The binder covers a surface of helices and loops on the translationally-controlled tumor protein homolog of Penicillium angulare. The helical part presents a tyrosine and a glycine among basic side chains, while the loops offer methionine, proline, acidic residues and exposed backbone. The binder, an 85-residue miniprotein, meets this surface with two helices.

Target sequence: MIIYKDIVTGDEMISDSFKIQDINEVVFEVDCTLMEKNANPELEIGDDEEDEDTSKINNIANSFSLQRANCNKESYLRYIKGYFRVVVEKLKKKNTSEEEIQTFQKGASAYVKEQILPHFDDFKLYTGAAMDPEGMLALLRYREEGVTPYFTFWKHGLERMEV

Starting binder: QRFEERLKEFIELEETILEIIISITLRHLNEARKTGDPERAREVMRMAAENAVKFPERSEERFKRFLEEVEEEEEEEEGEGGERR

Here is the predicted structure of the unmutated complex.
């Protein structure tokens, strides 16, 4: 079993017990399922006006204790540029080849421009279990068919640990 | 001029990180209040405090990196447009 940890925070973000799709050596995409949150709804406090997380549990977020975060598009752009710089620094400290670093930078920039920014309002953002936003903000949205949620993790922001 | 633009970008990044920390903390404290979960509220505050302690050291590391980037840009400009003296 391989666990992928956030290289900044050490939080366990995802594992190979889930089906991981490697997209262009830049991100891991992982399809999710939704489970019932409240088996006994009489115990639920019913004044929550947000509909995204009151009755359903995302299996990935639950398994890794991923924590909901919020920021607007402008803040995300500033955050993600800074986050990528930290990732590159850590890759250099590990003696990652310049070729792999350039592949990450080019691919990550393209993913942000092509997949994230045009659909930003469709994404939910998640930290790892420590609620540390200086690490990765994993992204959650629905696939194009509108039924299957999926998480996006930055491949180079993860370090594998065999357990 | 150019340094000032770069410094503004750096400061905006630091402010953005703090804004996100605050936003996450407030969201989870509000959710704990709505669910009547004081143990969760204490856990959220503990995590927020731990993250706040990390911010100054990480901010200093980012600032050192920022200075290195500016220095590299100055060396590249000298190397590209610079002739021997």
């Amino acid at each position: 079993m391989i666990i992928y940890k956030d290289i900044v925070t050490g939080d366990e973000m995802i594992s190979d017990s889930f089906k991981i799709q490697d997209i262009n050596e830049v991100v891991f995409e992982v399809d999710c399922t939704l489970m019932e949150k409240n088996a006994n709804p009489e115990l639920e406090i019913g004044d929550d006006e947000e509909d995204e997380d009151t009755s359903k549990i995302n299996n990935i977020a639950n398994s890794f204790s991923l924590q909901r975060a919020n920021c607007n598009k402008e803040s995300y752009l500033r955050y993600i540029k800074g986050y990528f710089r930290v990732v590159v620094e850590k890759l250099k400290k590990k003696n990652t080849s310049e070729e792999e670093i350039q592949t990450f930078q080019k691919g990550a920039s393209a993913y942000v421009k092509e997949q994230i920014l045009p659909h930003f309002d469709d994404f939910k953002l998640y930290t790892g279990a420590a609620m540390d936003p200086e690490g990765m903000l994993a992204l959650l949205r629905y696939r194009e068919e509108g039924v299957t949620p999926y998480f996006t993790f930055w491949k180079h922001g993860l370090e594998r640990m065999e357990v | 001029q150019r340094f000032e633009e770069r410094l503004k970008e750096f400061i905006e990044l630091e402010e953005t990180i703090l804004e996100i920390i605050i936003s996450i903390t407030l969201r989870h404290l509000n959710e704990a209040r709505k669910t009547g979960d004081p143990e969760r509220a204490r856990e959220v505050m503990r995590m927020a405090a731990e993250n706040a302690v990390k911010f100054p050291e990480r901010s200093e590391e980012r600032f050192k990196r920022f200075l290195e980037e500016v220095e590299e840009e100055e060396e590249e400009e000298e190397g590209e447009g610079g002739e021997r003296r």

Nothing here is measured: structures and outcomes alike are computed predictions. Each step edits the best design so far, initially the starting binder, and its edits carry forward only if they improve on it.

In step 1, N51Q with F55L appears highly detrimental to predicted binding. On binder helix 2, N51 hydrogen-bonds to the backbone of target A130 and M131; the longer glutamine keeps only the A130 bond. Binder position 55 loses its faint touch on target E134, and helix 1 packing shifts. Side-chain reach may matter, but neither edit is isolated.

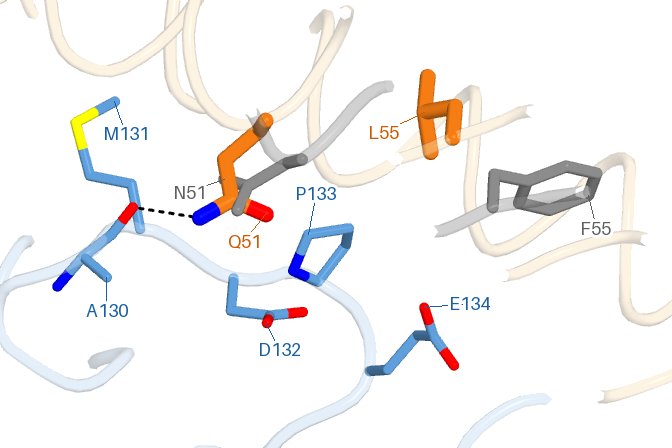
N51Q and F55L near target A130 to E134, with old side chains gray, new ones orange and target residues blue. Only one of the repeated predictions is pictured each time, with dashes for its possible hydrogen bonds; a bond that most other predictions lack is treated as absent in the text.

In step 2, I24T and R40H bring no real change in predicted affinity. On helix 1, threonine keeps isoleucine's contact with target A69 but trades packing on M131 and P133 for a hydrogen bond to the N70 backbone, perhaps an even exchange. On helix 2, histidine drops arginine's bond to target Q67.

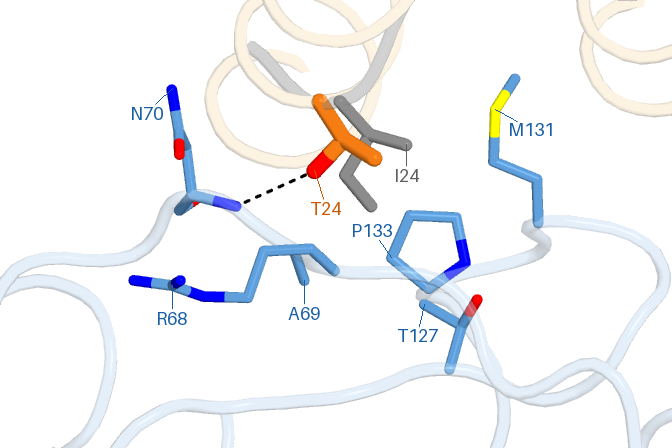
I24T beside target A69, N70, M131 and P133.

For step 3, consider I24N with M47L, which tends to worsen modelled binding. Leucine on helix 2 preserves methionine's packing against target A130 and M131. Asparagine makes the same contacts threonine does, so contacts alone do not explain the decline. Possibly threonine's branched, partly nonpolar shape is the better substitute for isoleucine.

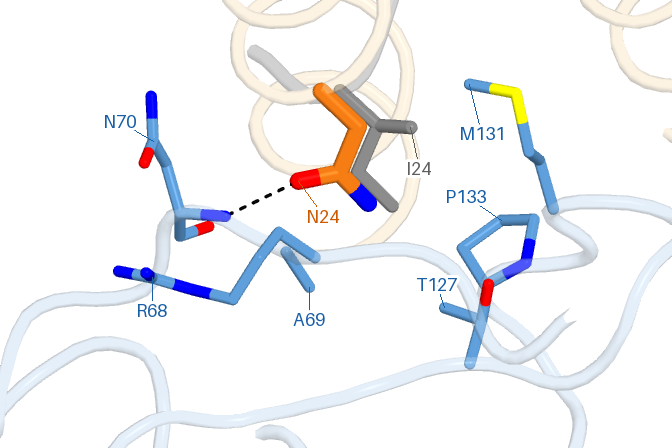
I24N beside target A69, N70, M131 and P133.

After R27E and T35R in step 4, the predicted interface is likely as good as that of the best design so far. On helix 1, glutamate removes a positive charge from beside target R68 and bonds to N70, but gives up arginine's packing on R68. These effects may cancel. Binder position 35 has no lasting target contact either way.

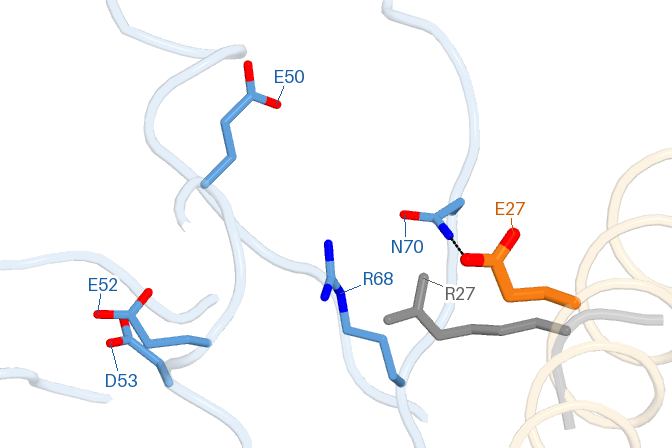
R27E near target E50, R68 and N70.

With K54V and E69P in step 5, the binder is expected to bind far less tightly. Valine removes a salt bridge to target D132, and proline ends a marginal contact with target R85. Binder L13 and I17 also lose packing, although E12 gains a bridge to target R78. Proline lacks the backbone hydrogen a helix needs, so distortion of helix 2 is a plausible cause.

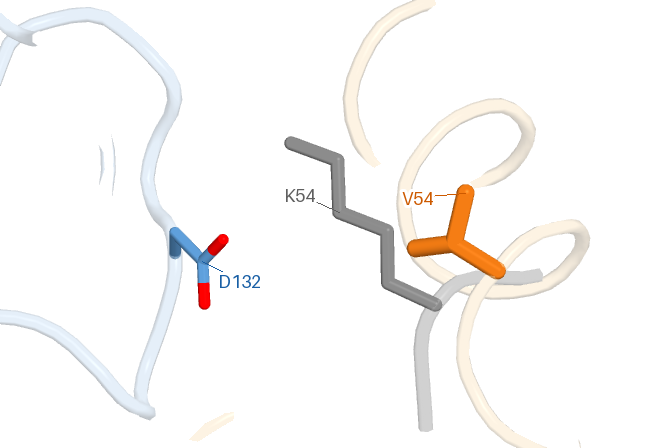
K54V beside target D132.

In step 6, L13I with M47L appears beneficial to predicted binding. On helix 1, isoleucine still lies against target G82, where the absence of a side chain leaves room, and also reaches R78. Binder L47 retains its hold on target A130 and M131. Binder E9 gains salt bridges to target K81 and R85, while binder K54 loses its bridge, suggesting that bridge is dispensable. Both edits carry forward, with the credit undivided.

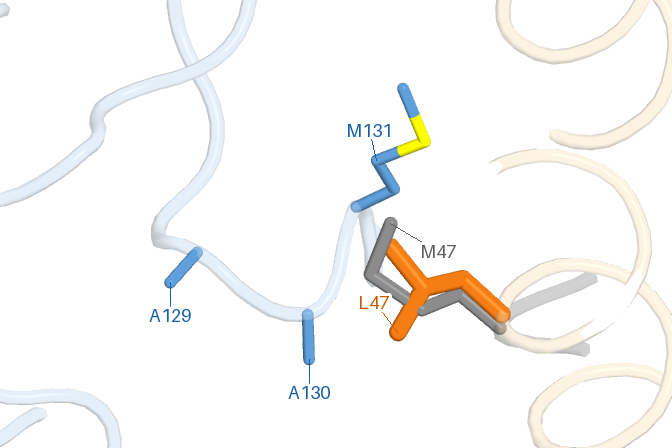
M47L beside target A129, A130 and M131.

In step 7, I20A and N51K bring a steep decline in predicted affinity. On helix 1, alanine still touches target P133 but cannot reach C71 and Y79 as isoleucine does. Lysine keeps both backbone bonds to target A130 and M131, so those bonds alone are not enough. Lost hydrophobic packing, a bulky charge against the loop, or both may be responsible.

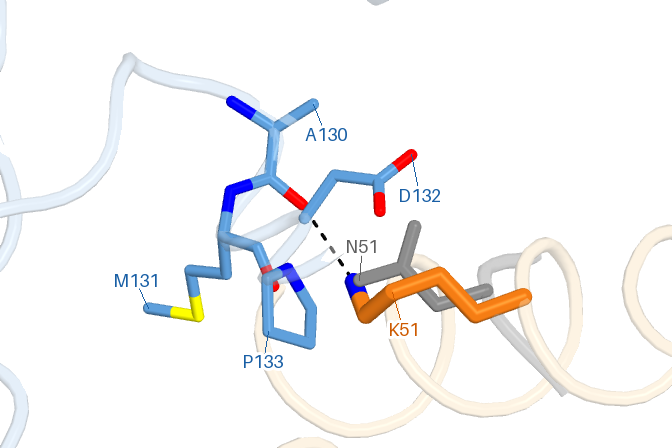
N51K against target A130, M131, D132 and P133.

For step 8, consider E12Y with S23E, which tends to leave computed binding alone. Both sit on helix 1. Tyrosine only grazes target R78, as glutamate does. At binder position 23, serine already hydrogen-bonds to target N70, so glutamate's backbone bond and packing at that residue seem to add little.

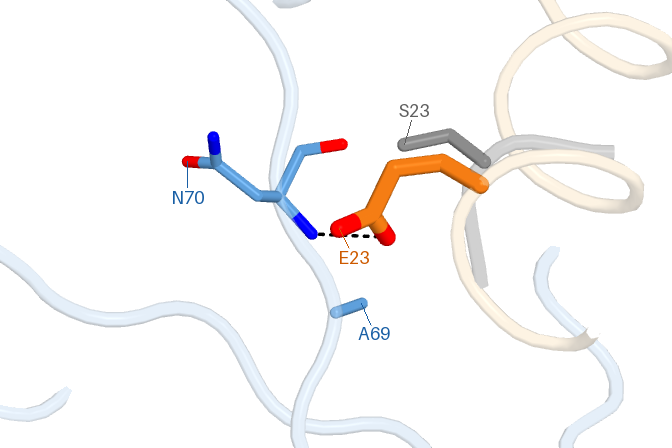
S23E beside target A69 and N70.

After I20L and I21L in step 9, the predicted interface is likely better than that of the best design so far. Binder L20 keeps target C71 and Y79 but releases P133, which binder position 21 still covers. Along helix 1, binder I13, T16 and I17 gain packing on target K81, Y79 and P133, respectively. Moving the side-chain branches outward may let the helix settle more snugly. Both edits carry forward.

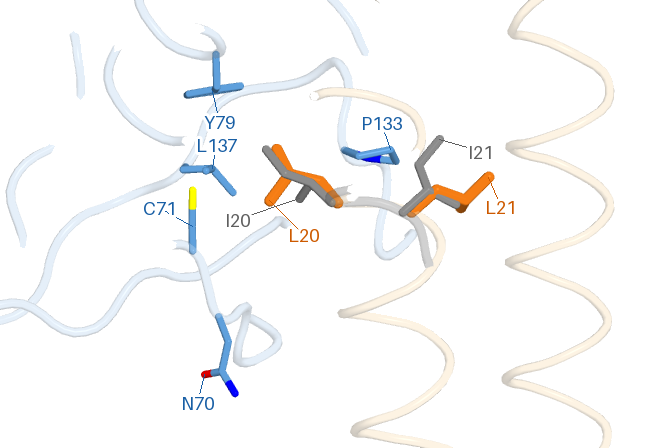
I20L and I21L among target C71, Y79, P133 and L137.

With S23G and K34R in step 10, the binder is expected to bind about as tightly. These helix 1 edits remove a hydrogen bond to the target N70 backbone and a salt bridge to target D47, respectively. Binder K54 regains its bridge to target D132, which may compensate, or the lost polar contacts may simply be worth little.

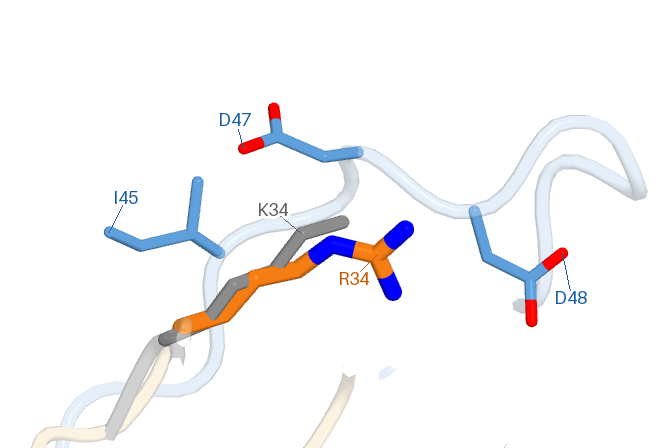
K34R near target I45, D47 and D48.

In step 11, R40D with F55L appears detrimental to predicted binding. Aspartate loses the bond to target Q67, but so does histidine in step 2, without evident cost. Although leucine now rests against target E134, binder I13, V44 and L47 lose packing on target R78, M131 and A130, respectively. This wider loosening may explain the decline, and either edit could cause it.

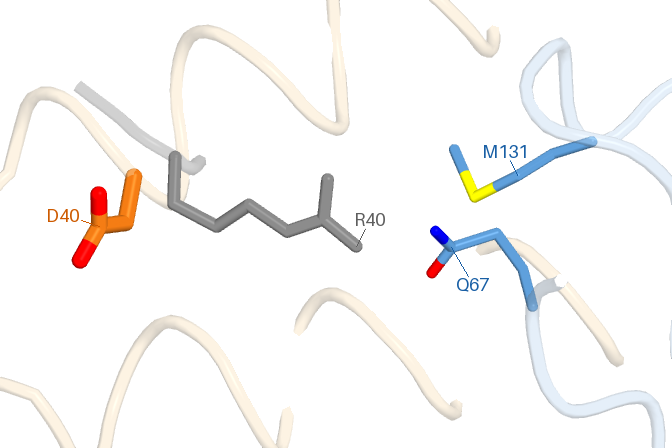
R40D near target Q67 and M131.

In step 12, E9K and E69D leave predicted affinity essentially unchanged. Lysine forfeits both salt bridges from helix 1 to target K81 and R85, and aspartate loses a glancing contact with R85. Meanwhile binder T16 bonds to target R78, and binder R6 no longer sits near the like charge of target R85. These shifts may offset the bridges, which often contribute little when exposed to water.

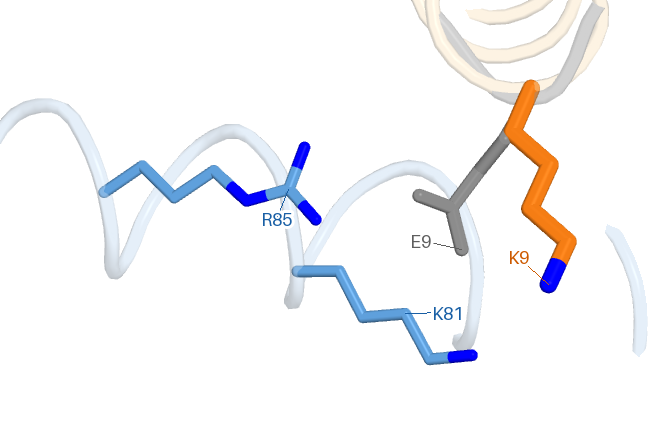
E9K near target K81 and R85.

For step 13, consider R27I with R40K, which tends to leave modelled binding where it is. Isoleucine packs against target A69 and N70, replacing arginine's bond to N70 and its contact with the positively charged R68. Lysine merely brushes target Q67 and M131. Once again, neither binder arginine seems essential.

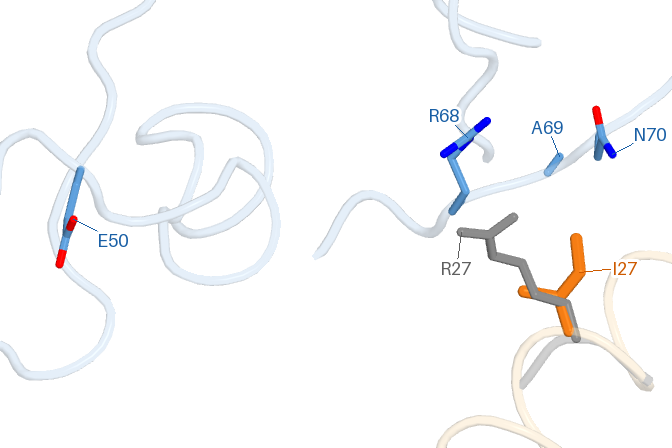
R27I beside target R68, A69 and N70.

After I13D and R62A in step 14, the predicted interface is likely worse than that of the best design so far. Aspartate forms salt bridges to target R78 and K81 but surrenders isoleucine's packing there and on G82. On helix 2, alanine loses arginine's contact with target V86 and bridge to E134. The new charge pairs apparently cannot repay the combined losses.

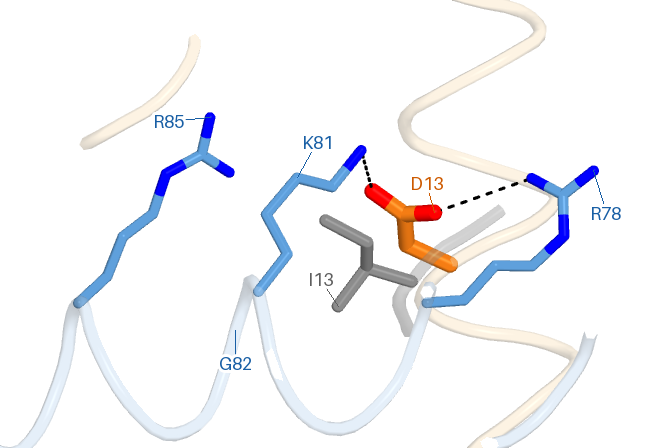
I13D among target R78, K81, G82 and R85.

With F55I and R58H in step 15, the binder is expected to bind about as tightly. On helix 2, histidine replaces salt bridges to target D132 and E134 with a hydrogen bond to E134, still packing against it. Binder K54 picks up target D132, perhaps covering the loss. Isoleucine, like phenylalanine, only skims the target.

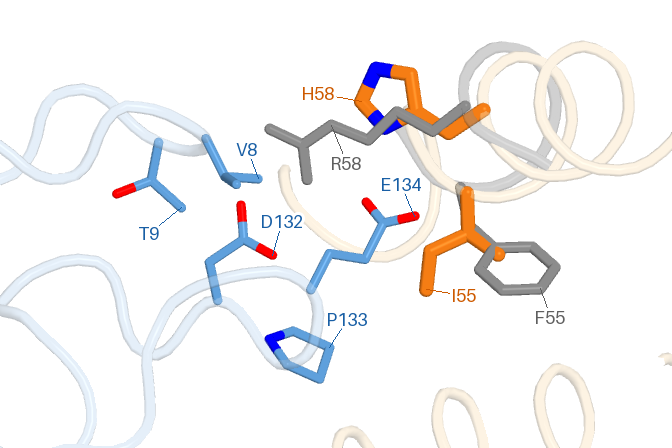
R58H and F55I near target V8, D132, P133 and E134.

In step 16, R6D with N51V appears highly detrimental to predicted binding. The binder cannot be placed reliably, so its new contacts are unknown. Aspartate on helix 1 should relieve repulsion from target R85, whereas valine's side chain cannot make asparagine's bonds to the target A130 and M131 backbone. Chemistry therefore points toward N51V, without isolating it.

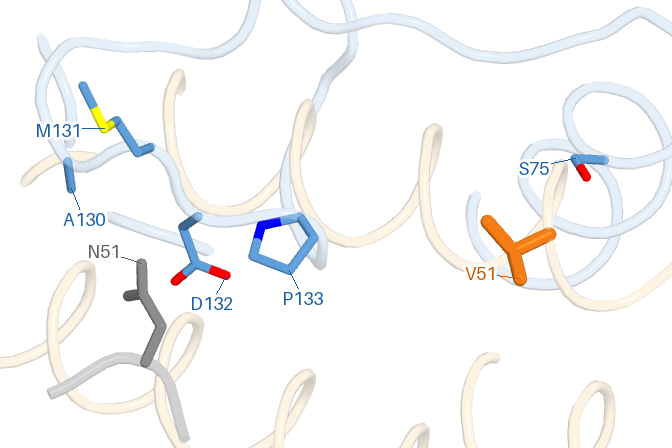
N51V, overlaid on the earlier design's pose, near target A130, M131, D132 and P133.

In step 17, E9K and I24D bring a decline in predicted affinity. Lysine again loses its bridges, a loss tolerated in step 12, so suspicion falls on aspartate. Like threonine and asparagine, it bonds to the target N70 backbone and abandons M131 and P133. It also brings a charge near nonpolar surface, where shedding water is probably costly.

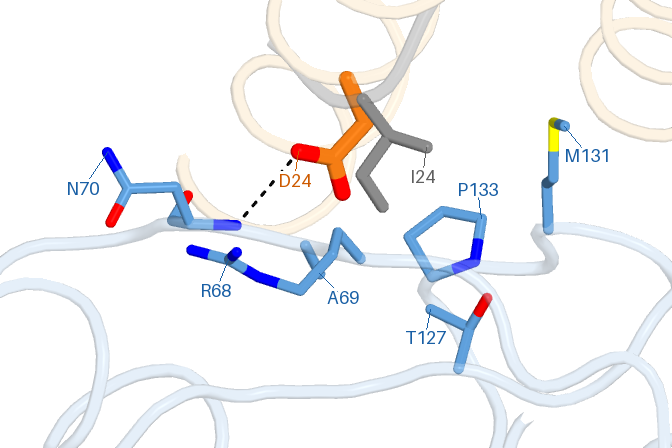
I24D beside target A69, N70, M131 and P133.

The best design overall comes from step 9. It carries L13I, I20L, I21L and M47L, and is predicted to bind better than the start.

Final binder: QRFEERLKEFIEIEETILELLISITLRHLNEARKTGDPERAREVMRLAAENAVKFPERSEERFKRFLEEVEEEEEEEEGEGGERR

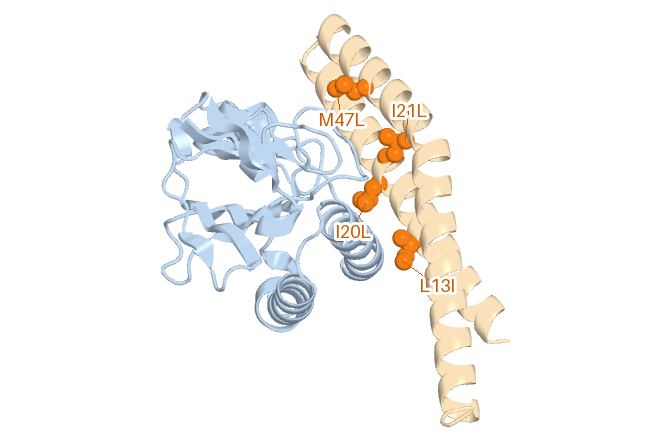
The final complex, with the target pale blue, the binder pale orange, and the L13I, I20L, I21L and M47L side chains as orange spheres.

Against this target, the predictions favor a nonpolar face on binder helix 1: isoleucine at 13 over target G82, leucine at 20 against target C71 and Y79, leucine at 21 on target P133, and isoleucine at 24 across target A69, M131 and P133, where threonine is tolerated. On helix 2, they favor a nonpolar residue such as leucine at 47 and asparagine at 51, which respectively pack against and hydrogen-bond to target A130 and M131. Polar contacts from binder positions 9, 23, 27, 34, 40 and 58 seem more negotiable.

Because edits come in pairs, the cautions are inferences. The strongest is against replacing binder N51, since every variant that does so fares far worse. The predictions also disfavor binders with aspartate at 13, 24 or 40, asparagine at 24, alanine at 20 or 62, leucine at 55, or proline within helix 2. Overall, they reward close nonpolar fit and a short amide against the target backbone more consistently than added salt bridges.